Q: What surface does the binder cover on this target, a DUF6378 domain-containing protein?

A: A mostly helical face, where aromatic and aliphatic side chains form a greasy patch bordered by charged residues. All structures and binding outcomes here are computer predictions rather than laboratory measurements.

Q: The target sequence is: MDSLPTILEAAASIVDSDREKTYGHPAKNLETIADFWTAWLRARGFNRLDGEGLTFEDVACMMNLLKVARLANDPAHRDSQIDACGYMRLLERCQTVSKDVSKGVK

The starting binder is: DKEEVIELLDELIELLKEAKEKREEDDDEDFRGFMDSDMLDLFIDMAEDIKETFKKAKSKIDKKLAKALKKLIKAFIEFIKKFMD

Predicted starting complex, target first:
Amino acid sequence: MDSLPTILEAAASIVDSDREKTYGHPAKNLETIADFWTAWLRARGFNRLDGEGLTFEDVACMMNLLKVARLANDPAHRDSQIDACGYMRLLERCQTVSKDVSKGVK
Amino acid sequence: DKEEVIELLDELIELLKEAKEKREEDDDEDFRGFMDSDMLDLFIDMAEDIKETFKKAKSKIDKKLAKALKKLIKAFIEFIKKFMD
Repeated sequence: MDSLPTILEAAASIVDSDREKTYGHPAKNLETIADFWTAWLRARGFNRLDGEGLTFEDVACMMNLLKVARLANDPAHRDSQIDACGYMRLLERCQTVSKDVSKGVK
Repeated sequence: DKEEVIELLDELIELLKEAKEKREEDDDEDFRGFMDSDMLDLFIDMAEDIKETFKKAKSKIDKKLAKALKKLIKAFIEFIKKFMD
């Protein structure tokens, strides 16, 4: 009895909407977040051995883990199920855009 | 240097709280993509942790680190303002 969209369909509607014009490319936005998270970790004394900071992949994965943690409290929480799928779709989108951007496009 | 970093973090924290209240009032399906309420909560907690770290530092904050952090915080404030429009 499935009258609702699947969580995959709902996540795609949110992540693949036409709001990119307003908020810019998701890869750049996630990279900015990664820079801020990196500053936070460094202020707490955590550094990678190679000195590198967090990546947009790290942000997407860590947000996914946050949604899973909420599901541990309430496995039926649909918004968290949808958001977990959404962050993985964002990860995929950012990896595709990152390849194009590395060719010299903004 | 320490005082300026703390002042910028206070500005950022107030901006983030304003953004969170604005998101909750709009009540659409939104904060689409990545800037959801959980993300804003994380930004606030992280900014407060950085602020507390600087307040608790008894002595020297590396001047190079402080300068880089001020630059980043200013850039992040402008980033958040973009999403409040």

How do they meet?

A: The binder's second and third helices lie across the target's Ile33, Phe36, Trp37 and Trp40. The loop before the second helix reaches the target's Ile14 and Tyr87, while binder Asp36 and Asp38 pair with target Lys67. Each round is compared with the incumbent, the best design so far.

Q: What happens with F43Y+M46D+F76L?

A: Predicted binding is far weaker, and the start remains the incumbent. No reliable complex emerges, so the new contacts are unknown. All three original residues touch the target's Phe36, and Met46 also meets Trp37 and Trp40. A charge among those rings is plausibly costly, though the replacements cannot be judged separately.

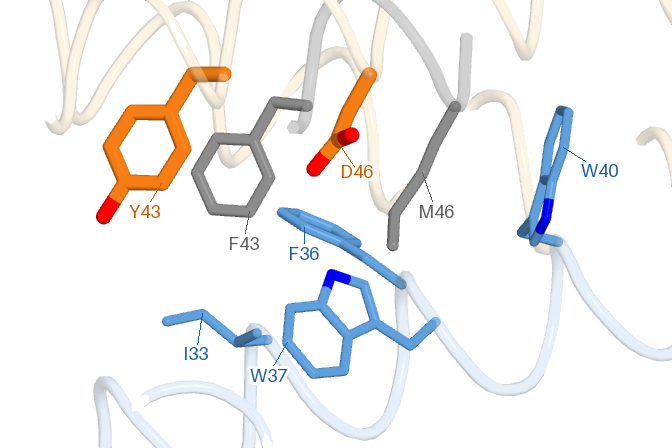
Binder M46D and F43Y near target Ile33, Phe36, Trp37 and Trp40, with old side chains gray, new ones orange and target residues blue. Here and below, any dashes link polar atoms that lie close in one sampled model; the text counts only contacts that most of the models share.

Q: And R32Y+M39Y+A47I?

A: Predicted affinity falls sharply, and the binder's placement becomes uncertain. In the incumbent, loop residue Arg32 rests on the target's Ile14. In the second helix, Met39 fits against target Ile33, Trp37 and Met63, and Ala47 grazes Phe36. Bulkier side chains at 39 and 47 may crowd the interface.

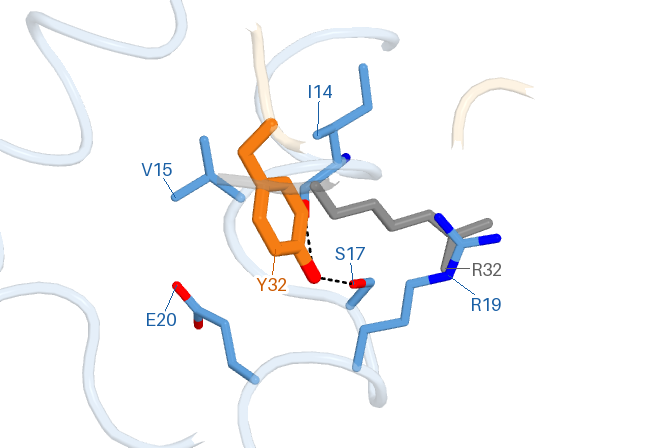
Binder R32Y beside target Ile14, Val15 and Arg19.

Q: What about F34L, in the loop?

A: It is predicted to bind better and becomes the incumbent. Leucine keeps phenylalanine's contacts with the target's Asn29 and Leu30, but gives up Ile33 and a backbone hydrogen bond to Tyr87. Binder Phe83 gains contact with target Asn29. The smaller side chain may let the binder settle differently, though the contacts do not clearly explain the gain.

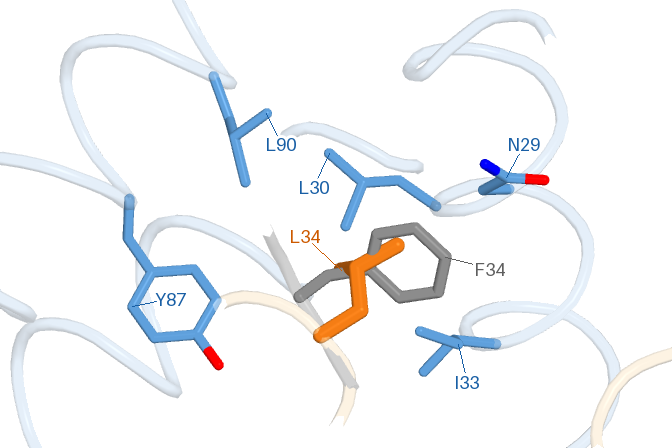
Binder F34L among target Asn29, Leu30, Ile33 and Tyr87.

Q: How does M46I+F76L+K82R fare?

A: It is predicted to bind much more weakly and is dropped. The complex is too uncertain to read. The incumbent's Met46 spans the target's aromatic patch, Phe76 covers Thr32 and Phe36, and Lys82 hydrogen-bonds to Asn29 and the Tyr23 backbone. Branched isoleucine and smaller leucine may fit poorly despite being hydrophobic.

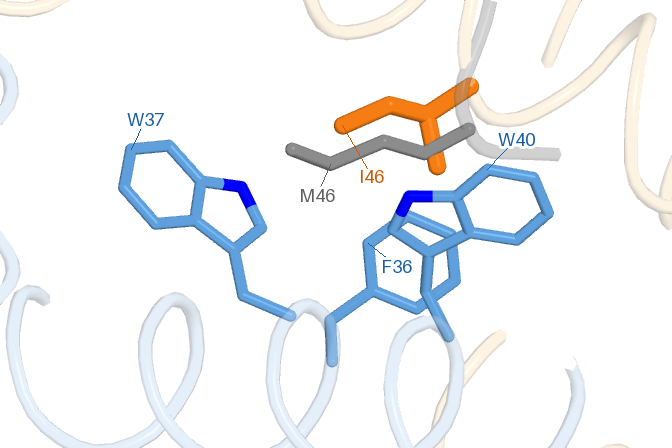
Binder M46I facing target Phe36, Trp37 and Trp40.

Q: What does F83Y do, in the third helix?

A: It is predicted to be strongly deleterious, so the phenylalanine stays. That ring lies against the target's Tyr23 and Asn29; with tyrosine, no dependable binding arrangement appears. Only a hydroxyl is added, suggesting that this spot poorly accommodates extra length or polarity.

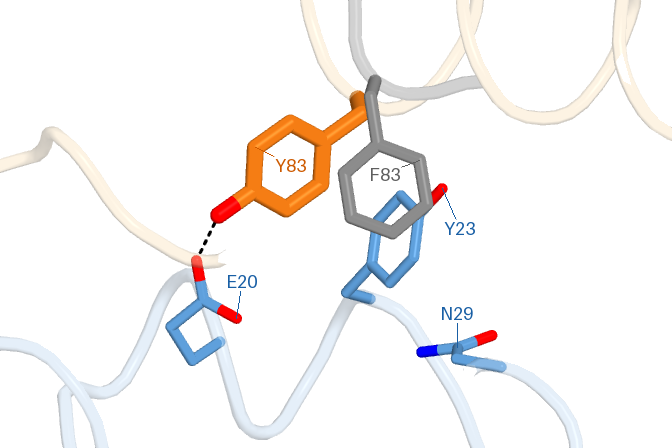
Binder F83Y near target Tyr23 and Asn29.

Q: And L12Q+F31Y+F76L?

A: Predicted binding is again far weaker, and the incumbent stands. Where this variant sits is unresolved. Binder Phe31 has no consistent partner, but Leu12, in the first helix, and Phe76 both touch the target's Phe36. A polar glutamine and a smaller leucine could leave that ring poorly covered. F76L recurs in large losses, though never alone.

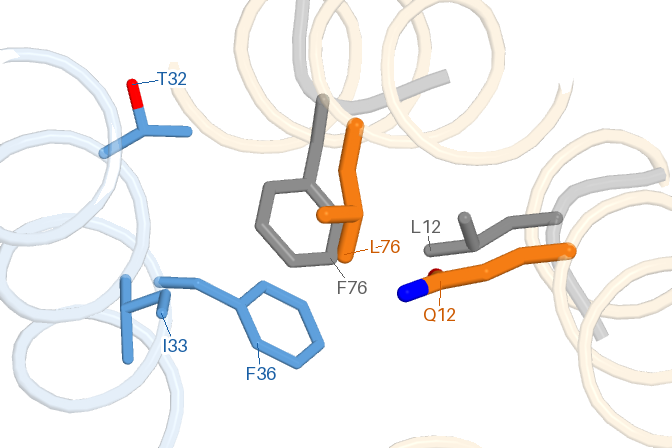
Binder F76L and L12Q around target Thr32, Ile33 and Phe36.

Q: What comes of G33L+I50M+F79M?

A: Predicted affinity rises, and all three pass into the incumbent. Binder Leu33 keeps glycine's backbone hydrogen bond to the target's Tyr87 and adds side-chain contact with Ile14, Asp83, Gly86 and Tyr87. Met50 extends its predecessor's reach from target Phe36 and Trp40 to Ala39, while Met79 retains Asn29, Thr32 and Ile33. Some contacts go, including the hydrogen bond from binder Lys82 to target Asn29. Filling the space beside glycine is an appealing explanation, but the credit belongs to the set.

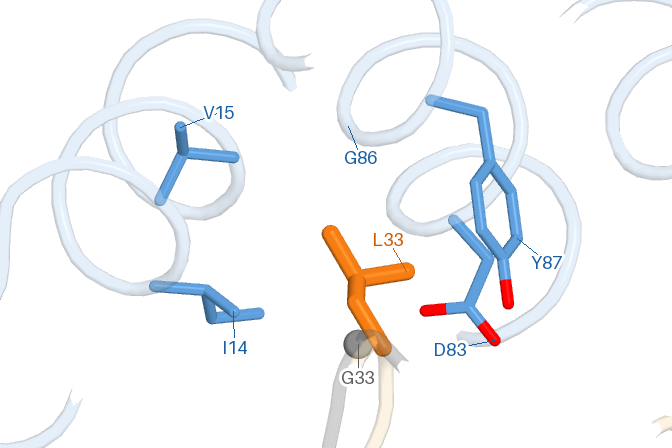
Binder G33L beside target Ile14, Asp83, Gly86 and Tyr87.

Q: What about T53A+K82N+F83Y?

A: This design is predicted to bind far worse and is set aside. Ala53 loses threonine's contact with the target's Ala43, and position 82 only skims Tyr23 either way. Tyr83 hydrogen-bonds to target Asn29, yet binder Asp49 loses its hold on Trp40. A new hydrogen bond need not improve the whole interface, and F83Y is already costly alone.

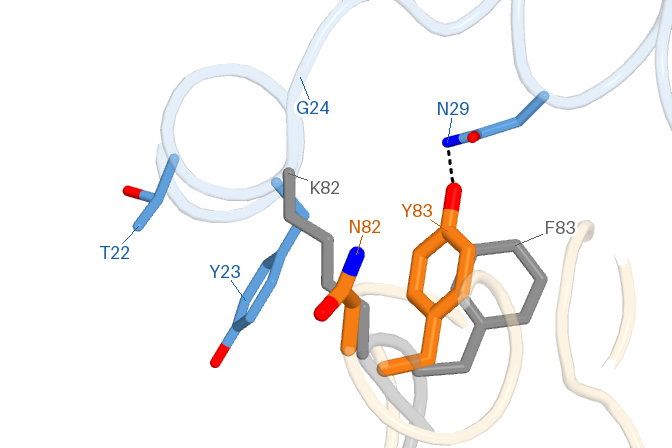
Binder F83Y and K82N near target Tyr23 and Asn29.

Q: And F43Y by itself?

A: It is predicted to be neutral, so the incumbent is unchanged. Tyrosine keeps the contact with the target's Ile33 and adds Met63, while binder Leu34 regains target Ile33. This second-helix site seems to tolerate a hydroxyl, which casts suspicion on M46D and F76L in the opening round, although the background differs.

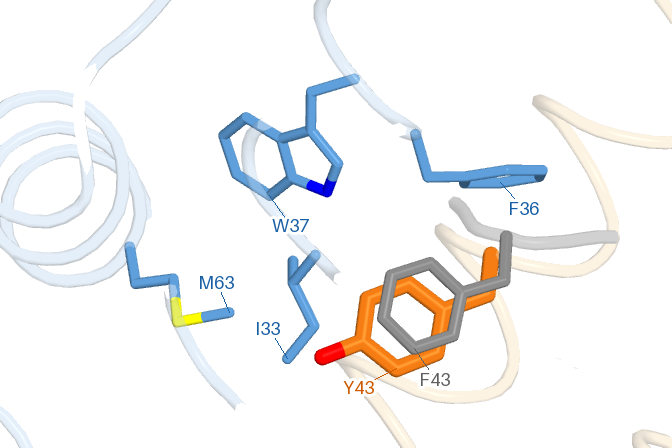
Binder F43Y among target Ile33, Phe36, Trp37 and Met63.

Q: What does D38N do?

A: Predicted binding is weaker, and aspartate is retained. Early in the second helix, Asp38 forms salt bridges with the target's Lys67 and Arg70 and touches Leu66. Asparagine is nearly the same size but uncharged, and holds no lasting contact. The negative charge therefore appears to matter, despite small packing gains elsewhere.

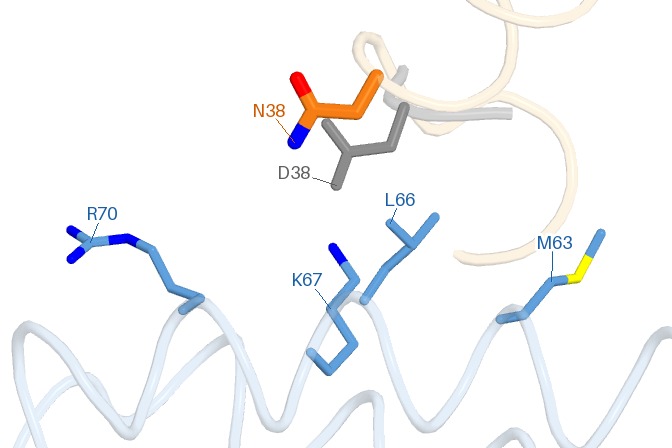
Binder D38N facing target Leu66, Lys67 and Arg70.

Q: How about L42I+M46L+D49E, all in the second helix?

A: Predicted affinity falls steeply, so none is kept. Ile42 firms up a contact with the target's Leu66, but Leu46 reaches only Trp40, where methionine also meets Phe36 and Trp37. Glu49 preserves the salt bridge to target Arg44 while losing the hydrogen bond to Trp40. Binder Met50 and Thr53 lose contacts too. Even conservative replacements seem able, together, to loosen this helix's fit.

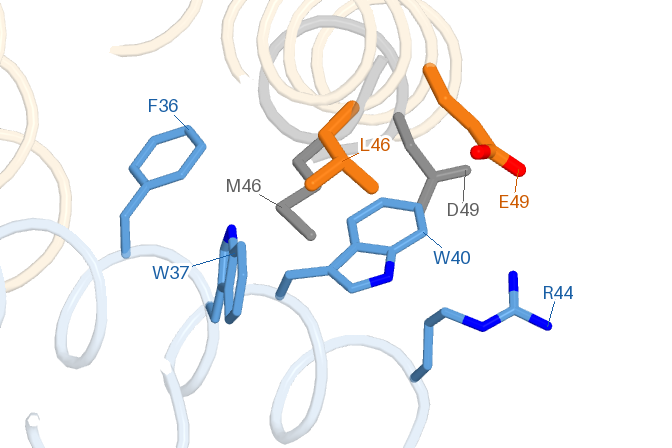
Binder M46L and D49E against target Phe36, Trp37, Trp40 and Arg44.

Q: And L12I+L42F+F83Y?

A: The combination is predicted to be highly deleterious, leaving the incumbent in place. Ile12 loses leucine's contact with the target's Phe36. Phe42 settles against Trp37, which leucine only brushes, and Tyr83 shifts from Asn29 to Tyr23. Given its effect alone, F83Y may account for much of the loss, so the other replacements remain hard to judge.

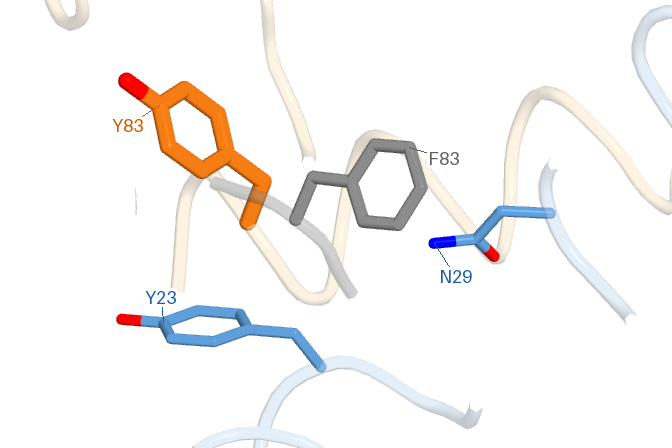
Binder F83Y with target Tyr23 and Asn29.

Q: What follows from D36P+D38E+M79D?

A: The variant is predicted to bind much worse and is discarded. Pro36 gives up the salt bridge to the target's Lys67 and the hydrogen bond to Tyr87, though it removes a like-charge approach to Asp83. Glu38 pairs with Lys67 but misses Arg70 and Leu66. Asp79 hardly reaches the Asn29, Thr32 and Ile33 surface that methionine covers. Both charge pairing and hydrophobic packing appear to suffer.

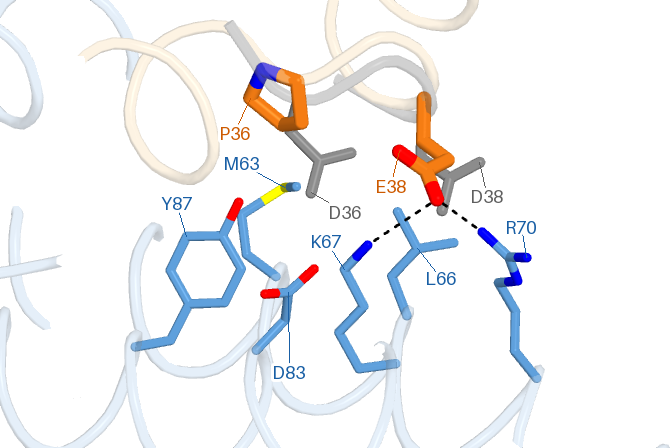
Binder D38E and D36P near target Lys67, Arg70, Asp83 and Tyr87.

Q: What about L33A+D36S+D38G?

A: Predicted binding is much weaker, with no trustworthy complex, and the incumbent holds. Alanine removes most of the side chain lying against the target's Ile14, Gly86 and Tyr87. Serine and glycine remove the carboxylates facing Lys67 and Arg70. Losing those charges probably contributes, in keeping with D38N.

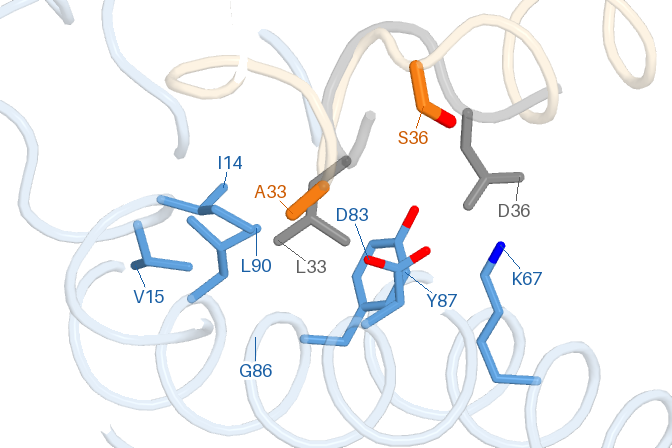
Binder L33A and D36S near target Ile14, Lys67, Gly86 and Tyr87.

Q: And D30S+F31Q+F43Y?

A: Predicted binding is stronger, making this the new incumbent. In the loop, Gln31 trades phenylalanine's packing on the target's Arg19 and Tyr23 for a backbone hydrogen bond to Asp18. Ser30 lightly touches Asp18, whereas aspartate brushes Ile14 and Arg19. Tyr43 stays on target Ile33, which binder Leu34 also picks up. Since F43Y is neutral alone, the loop pair probably drives the gain, perhaps by removing a negative charge near Asp18 and letting the backbone approach.

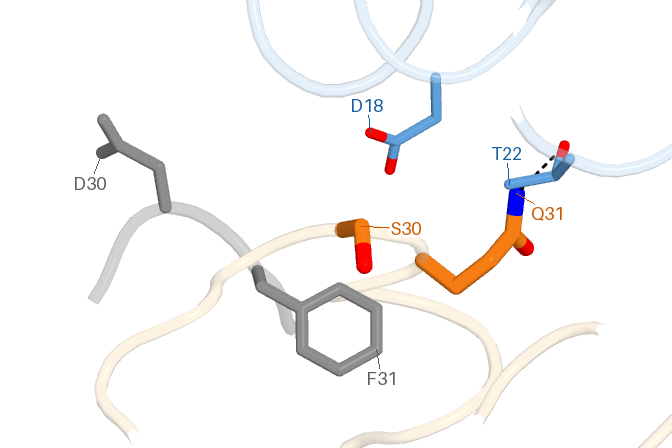
Binder F31Q and D30S near target Asp18 and Thr22, with the old binder overlaid on the new pose.

Q: How does R32L+D38W+F76I fare?

A: Predicted affinity falls a long way, and the replacements are rejected. No convincing placement remains. The incumbent's Arg32 forms salt bridges with the target's Asp79 and Asp83, and its Asp38 with Lys67 and Arg70; neither leucine nor tryptophan can do that. Isoleucine also removes the ring lying on target Ile33 and Phe36. Any of these could contribute.

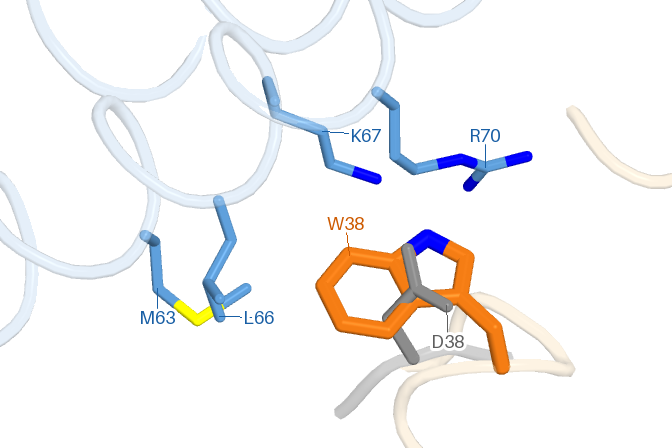
Binder D38W beside target Leu66, Lys67 and Arg70.

Q: Which design is best overall?

A: The one carrying D30S+F31Q+G33L+F34L+F43Y+I50M+F79M. It is predicted to bind far more tightly than the start, with a confidently modelled interface.

Its sequence is: DKEEVIELLDELIELLKEAKEKREEDDDESQRLLMDSDMLDLYIDMAEDMKETFKKAKSKIDKKLAKALKKLIKAFIEMIKKFMD

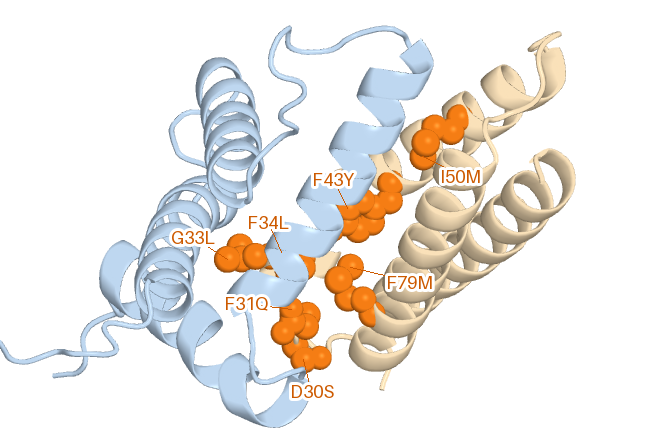
The final complex, with the target pale blue, the binder pale orange and side chains differing from the start as orange spheres.

Q: What does this target want from a binder?

A: The predictions favor hydrophobic cover for the target's Ile33, Phe36, Trp37 and Trp40: binder Leu12, Leu42 and Phe76, flexible methionines at 39, 46, 50 and 79, and either phenylalanine or tyrosine at 43. In the binder's loop, they favor leucines at 33 and 34, with Ser30 and Gln31 near the target's Asp18.

Around that core, they favor complementary charges: binder Asp38 against Lys67 and Arg70, Asp36 against Lys67, Asp49 against Arg44, and Arg32 against Asp79 and Asp83.

The clearest things to avoid are neutralizing binder Asp38 and putting tyrosine in place of Phe83, each predicted to be deleterious alone. Charges at 46 or 79, branched side chains at 46 and smaller ones at 76 also look unfavorable, but that evidence comes only from combined replacements.